# Substitutions in a minibinder against a Nanoarchaeota HhH-GPD domain-containing protein

The target was an HhH-GPD domain-containing protein from Nanoarchaeota.

Target sequence: MNFQFWWPVDINYHNKNNGDWRVEVIIGAILTQNTKWNLVEKNIEYLKSKNFIFRLENINDLSIDDIKVPFKLRKLETLKYLSNYILENYGNIDNFSKLEINKMREELLKIKGIGKETCDAIILYSFEKPIFIVDYYTKKFFNRFEEYDKLRIKIEKIVNDNFNEIYNLFLNKLKNMENKDLPFLSVYDLRKNISYEEKLTIIYKELHAMIDIKMKNL

Starting binder sequence: SEEEALKELKEELKELKNLKTPEEVKKRWIKIAEKFKDKIDEEDFFWFKMQGVIKAHLEVLDRLEEEKKQ

This is the structural model for those sequences.
């Protein structure tokens, strides 16, 4: 059973093709910049139809014709720079994944075309480390438009200072939901003894996903 | 009615921002949770509670930061 939740990823495809689901998430996070998710989904399905193997070392094989979303030249350049940066400085994605959150964020922010929003999405969804994403919908939901990190750090502090109460709200919600519901629910039903960091990651994923769902219909 | 309970919940959540400390906000929203737990649809309760609690903490923290500068 896959631990990916509201960020859909096809684990069976990657298992069959010796790929890495984390690379699909990275590609999706960059392709979705200023782009509707349904277009990103179609582009990922296109890459799979061509038997593209989702590994960092294979990103340099992508051409402009492989990118089916707006801003394709810039997004392709960003993908290639990210892949080359990680491979050159860390050797592989596993070595990069071992970085502490602040160092990983520092490294990702050096990559041209990756801003704080995309960076934190990669950290949260690809590398499963607890960081909160402050996107446009989050700013609207809280009616707060201060600087990205100022708001992010405040929200993270609130969640940490109220951890038990907030986590219990999500846990009770998850216990009462059916399997046919949102993708993020299936991941949480499989974990009984998870770390504090994993619980924070769950909270940040759920809060981000629920805010996006609620705000898209306004 | 559920509509009246939701309106009352929204007002009580808005008043959380007038508390002086994050500790007071935490104590109060726990009491609000018990008061409204079975009176409002579970999904609406979750959404409005999380929205109200986080917004109230943000306001109180901003006020405490401003007071330290004076």
């Amino acid at each position: 059973m896959n631990f990916q939740f509201w960020w859909p990823v096809d684990i069976n495809y990657h298992n069959k093709n010796n790929g890495d689901w984390r690379v699909e998430v990275i590609i999706g996070a960059i392709l979705t910049q200023n782009t509707k998710w349904n277009l990103v989904e179609k582009n990922i399905e296109y890459l799979k139809s061509k038997n593209f193997i989702f590994r960092l070392e294979n990103i340099n094989d992508l051409s402009i014709d492989d990118i089916k979303v707006p801003f394709k030249l810039r997004k392709l350049e960003t993908l290639k720079y990210l892949s080359n940066y990680i491979l050159e400085n860390y050797g592989n994605i596993d070595n990069f994944s071992k970085l502490e959150i602040n160092k990983m964020r520092e490294e990702l922010l050096k990559i041209k075309g990756i801003g704080k929003e995309t960076c934190d999405a990669i950290i949260l969804y690809s590398f499963e480390k607890p960081i909160f994403i402050v996107d446009y919908y989050t700013k609207k939901f809280f009616n707060r438009f201060e600087e990205y990190d100022k708001l992010r750090i405040k929200i993270e502090k609130i969640v940490n200072d109220n951890f038990n109460e907030i986590y219990n709200l999500f846990l009770n919600k998850l216990k009462n939901m059916e399997n046919k519901d949102l993708p993020f629910l299936s991941v949480y039903d499989l974990r009984k003894n998870i770390s504090y960091e994993e619980k924070l990651t769950i909270i940040y994923k759920e809060l981000h996903a629920m805010i996006d769902i609620k705000m898209k219909n306004l | 009615s559920e509509e009246e309970a939701l309106k009352e919940l929204k007002e009580e959540l808005k008043e959380l921002k007038n508390l002086k400390t994050p500790e007071e906000v935490k104590k109060r929203w726990i009491k609000i949770a018990e008061k409204f737990k079975d009176k409002i649809d579970e999904e609406d309760f979750f959404w409005f509670k999380m929205q109200g609690v986080i917004k109230a903490h943000l306001e109180v923290l901003d006020r405490l930061e401003e007071e330290k500068k004076q």

No experiment stands behind these structures or binding outcomes; all are computed predictions.

Trial 1. F46M+Q51L left predicted binding to the target about unchanged. Both positions lay on binder helix 3. F46 had rested against target L169, F170, K173 and M210, whereas M46 kept only L169 and reached target F3. L51 retained the glutamine's contact with target F141 and added I211. Losses at one site may have offset gains at the other, but neither substitution was tried alone. The starting sequence remained the working design.

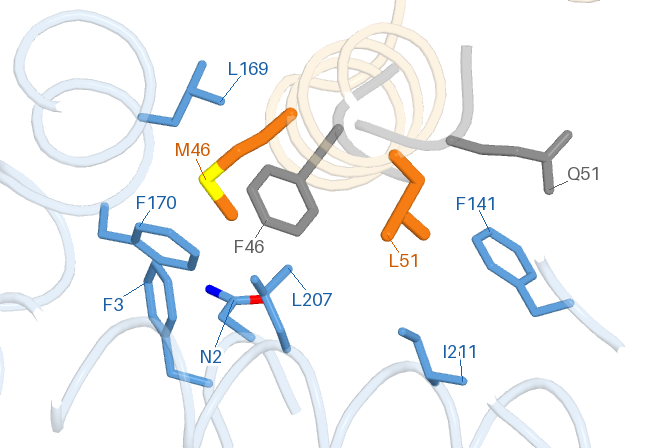
F46M+Q51L near target F3, F141, L169, F170 and I211, with old side chains in gray, new ones in orange and target residues in blue. The close-ups each come from a single predicted structure, whose polar contacts are dashed; the discussion ignores those that don't recur across predictions.

Trial 2. E42D, on helix 3, had essentially no effect on modelled binding. E42 had formed a hydrogen bond with target N176, while the shorter aspartate found no lasting partner. That bond therefore seemed to contribute little, and the working design kept E42.

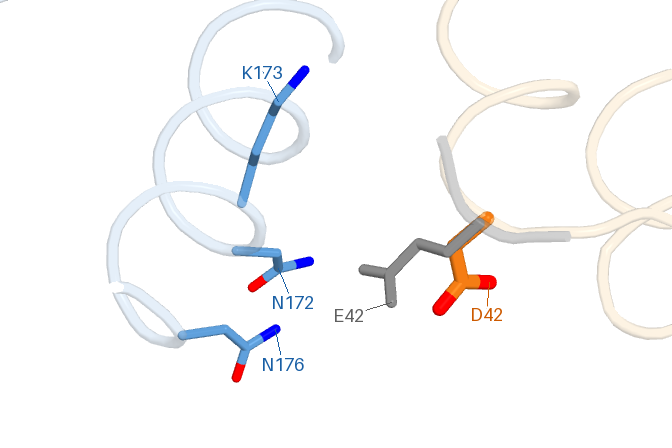
E42D beside target N172, K173 and N176.

Trial 3. W47F was flagged for a predicted gain in affinity. The tryptophan on helix 3 had lain against target F141, M210 and K214. Phenylalanine kept F141 and K214, and binder Q51 gained a hydrogen bond to the backbone of target F141. The smaller ring may have let the helix settle more comfortably while still covering a nonpolar surface. W47F entered the working design.

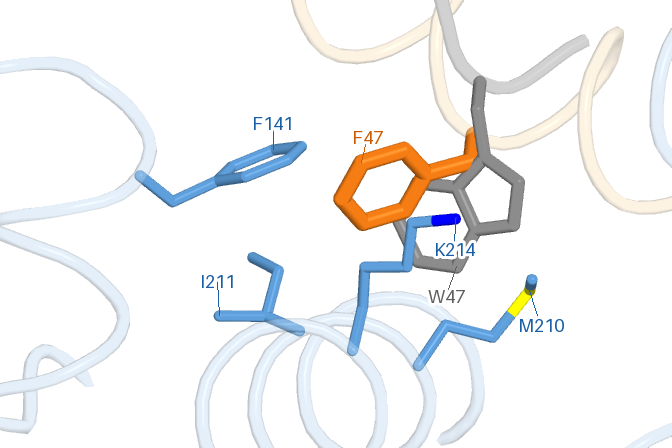
W47F among target F141, M210, I211 and K214.

Trial 4. Judged against the working design, F46I conferred improved binding in the prediction. Isoleucine preserved the contacts with target L169, F170 and M210, and touched K173 in place of E206. On binder helix 2, K26 gained a hydrogen bond to the backbone of target D161 and a contact with N162, while binder W29 formed a hydrogen bond to that same asparagine. A compact, branched side chain plausibly filled the hydrophobic patch while allowing helix 2 a closer approach. F46I was carried forward.

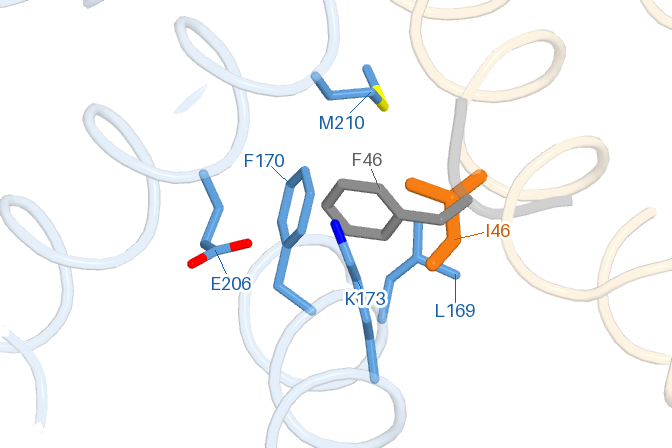
F46I with target L169, F170, K173, E206 and M210.

Trial 5. K55L+L58W greatly weakened predicted binding. On helix 3, K55 had leaned on target F142, and L58 had nestled among target F142, R144, L151, K154 and I158. The altered binder could not be placed reliably, leaving no new contacts to interpret. Tryptophan may have been too large for the leucine's site, though its effect could not be separated from that of K55L. Neither was kept.

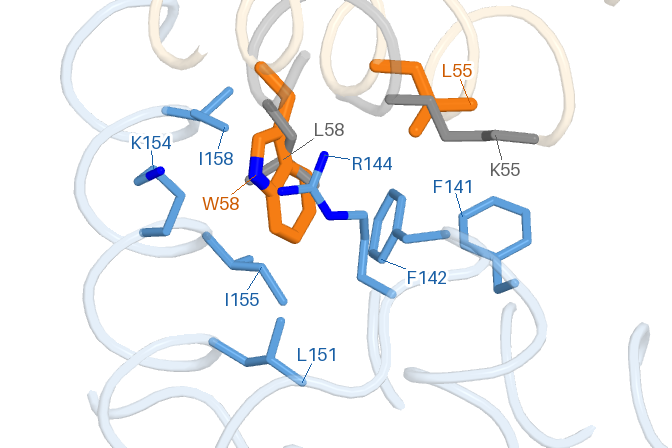
K55L+L58W near target F142, R144, L151, K154 and I158.

Trial 6. Q51M+E65D was computed to be strongly unfavorable for binding. Q51 had contacted target F141 and hydrogen-bonded to its backbone, while E65, farther along helix 3, had only grazed target K154. No dependable bound arrangement emerged for the variant. Methionine lacks glutamine's hydrogen-bonding amide and aspartate has less reach than glutamate, so either might have contributed. Since the pair containing Q51L had been tolerated in trial 1, loss of the amide was at best a partial explanation. The working design stayed as it was.

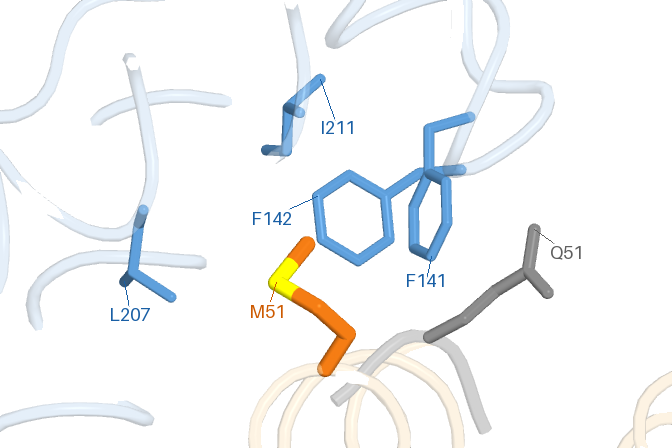
Q51M with target F141, F142, L207 and I211.

Trial 7. L58F was flagged for a large loss of predicted affinity. Leucine had fitted between target F142, L151 and I158 and the long side chains of R144 and K154; with phenylalanine, the binder's position became uncertain. This single substitution suggested that hydrophobicity was insufficient here, and that the site could not accommodate a rigid aromatic ring. L58 was retained.

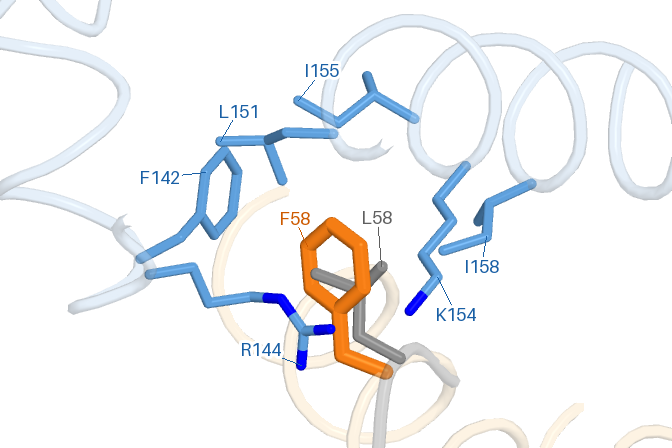
L58F among target F142, R144, L151, K154, I155 and I158.

Trial 8. Compared with the working design, L58D conferred sharply diminished binding in the model. The leucine's contacts again gave way to a complex too uncertain to read. Although target R144 and K154 offered positive charges nearby, aspartate probably could not repay the cost of burying its charge beside target F142, L151 and I158. Together with trial 7, this pointed to a need for both nonpolar character and the proper shape. L58D was dropped.

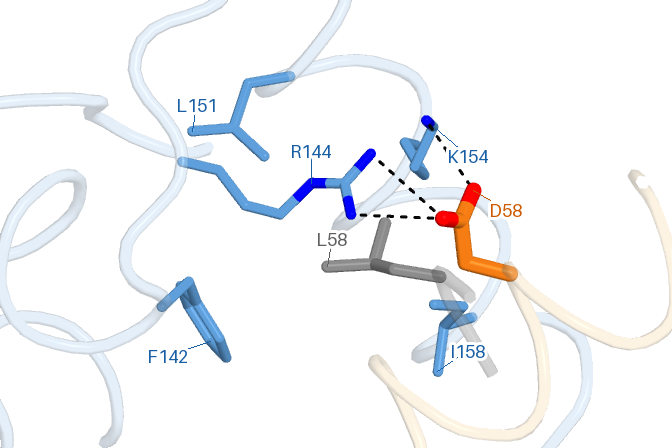
L58D among target F142, R144, L151, K154 and I158.

Trial 9. I30L weakened predicted binding. On helix 2, I30 had touched target E165, whereas leucine made no persistent contact. Binder K26 and W29 also lost the interactions with target D161 and N162 acquired in trial 4. Moving the side-chain branch one carbon outward may have disturbed how this helix sat against the target. The working design kept I30.

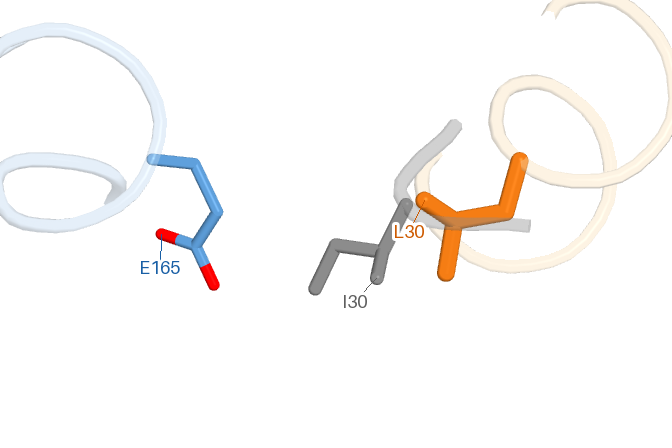
I30L beside target E165.

Trial 10. E43W+E59D came out as highly unfavorable for modelled binding. These helix 3 glutamates had only brushed the target, E43 at K173 and E59 at R144, yet the variant had no trustworthy placement. Such light contacts did not explain so large a loss, although added bulk or weaker charge pairing might have played a part. Both substitutions were discarded.

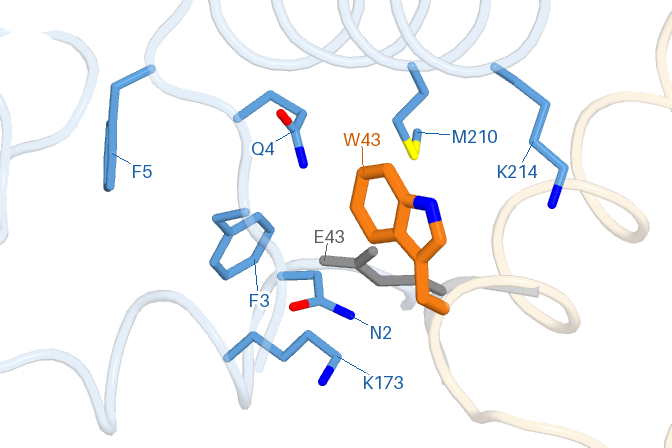
E43W near target F3, F5, K173, M210 and K214.

Trial 11. Q51H+V53L was flagged for a large gain in predicted affinity. H51 preserved the contact and backbone hydrogen bond with target F141 and also met F142. V53, on the same helix, had made no consistent contact, but the longer leucine reached target N162 and I166. Binder K26, W29 and I54 picked up target E165, L169 and I155, respectively, while W29 let go of N162 and binder K55 of F142. A polar ring beside two phenylalanines and a longer aliphatic side chain could both have improved the fit, and their shares were not separated. Both joined the working design.

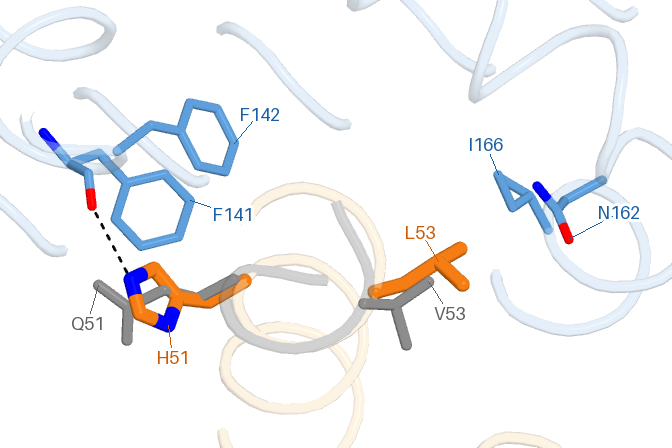
Q51H+V53L with target F141, F142, N162 and I166.

Trial 12. Relative to the working design, K49E conferred much poorer predicted binding. K49, on helix 3, had made only glancing contact with target L169. In the variant the binder sat differently, with E49 against target F141 and F142. A negative charge may have been unwelcome near target L169 and the acidic E165, but the contacts alone did not establish why the binder moved. K49E was not adopted.

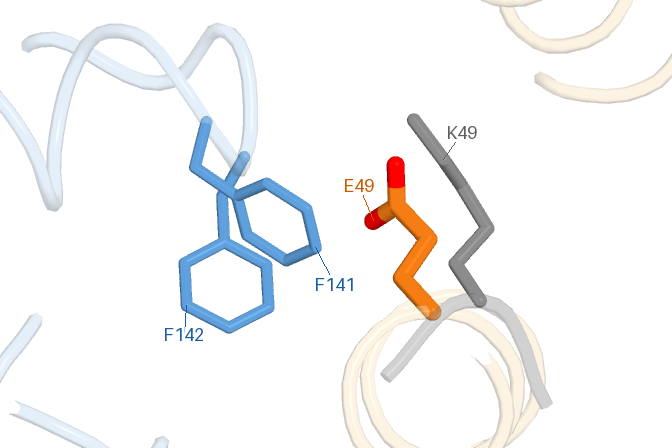
K49E with target F141 and F142, the earlier binder superimposed on the variant's pose.

Trial 13. D44E+K49M strengthened predicted binding. On helix 3, E44 maintained the salt bridge that aspartate had made with target K214, and M49 settled against target L169, which lysine had scarcely reached. Binder I54 gained target L207, while binder K26 lost a salt bridge to target E165. An uncharged, flexible side chain plausibly suited L169 better than lysine or glutamate did, although the longer acid at position 44 might also have helped. The pair was carried forward.

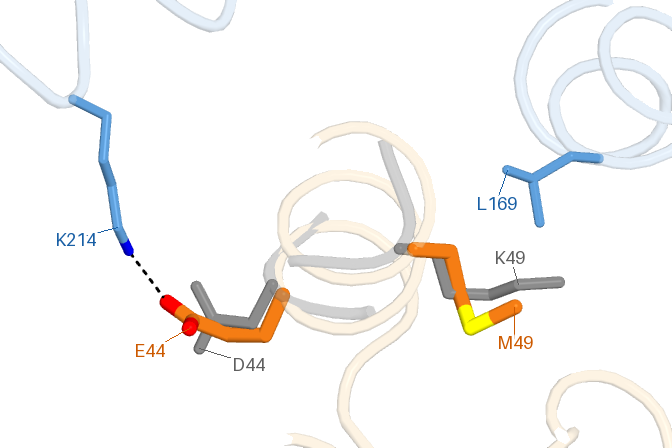
D44E+K49M beside target L169 and K214.

Trial 14. I54S was unfavorable for computed binding. From the middle of helix 3, isoleucine had spanned target F142, I155, I158 and L207; serine kept only F142. Binder L58 and L61 also lost target L151 and I158, respectively, and the salt bridge between binder E43 and target K173 disappeared. The small polar residue probably left a hydrophobic hollow unfilled and loosened the helix along its length. I54 stayed.

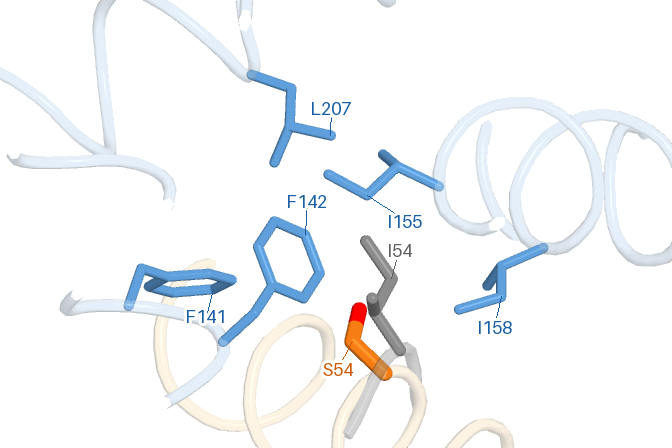
I54S among target F141, F142, I155, I158 and L207.

Trial 15. E43D+D62K was flagged for a predicted loss of affinity. Toward opposite ends of helix 3, E43 had formed a salt bridge with target K173, and D62 with target R144 and K154. The binder adopted a different pose, in which D43 paired with target K154 and touched I158, while K62 had no stable partner. Repulsion between the new lysine and the basic patch was a plausible cause, though shortening E43 might have contributed. Neither substitution was kept.

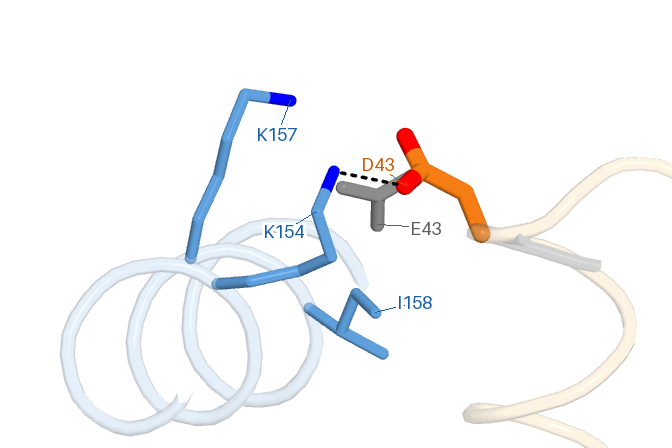
E43D with target K154, K157 and I158, the earlier binder superimposed on the variant's pose.

The best design overall was the working design from trial 13, carrying D44E+F46I+W47F+K49M+Q51H+V53L. It was predicted to bind far better than the starting binder, and its interface was modelled with confidence.

Final binder sequence: SEEEALKELKEELKELKNLKTPEEVKKRWIKIAEKFKDKIDEEEFIFFMMHGLIKAHLEVLDRLEEEKKQ

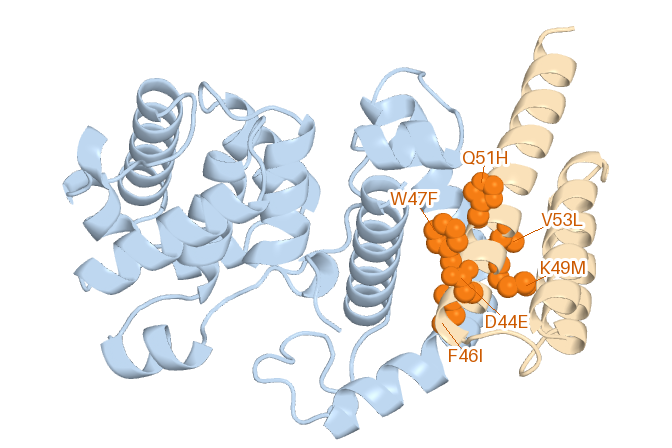
The whole final complex, with the target in pale blue, the binder in pale orange and side chains that differ from the start as orange spheres.

For this target, the predictions favored a closely fitted hydrophobic face on binder helix 3. I46 and M50 covered the patch around target L169, F170 and M210, F47 met target F141, and I54 and L58 occupied the region around target F142 and I158. Moderate size was preferred: isoleucine over phenylalanine at 46, phenylalanine over tryptophan at 47, and leucine over phenylalanine at 58. Histidine at 51 with leucine at 53, and glutamate at 44 with methionine at 49, were supported as pairs.

Around that face, the favored design set acidic binder residues against basic target ones: E43 against K173, E44 against K214, D62 against R144 and K154, and E65 against K154. Binder helix 2 added K26, W29 and the β-branched I30 around target E165. The predictions argued against an aromatic or acidic residue at binder position 58, a small polar one at 54, an acid at 49 and leucine at 30. They also cautioned against K55L+L58W, Q51M+E65D, E43W+E59D and E43D+D62K, whose individual effects remained unresolved.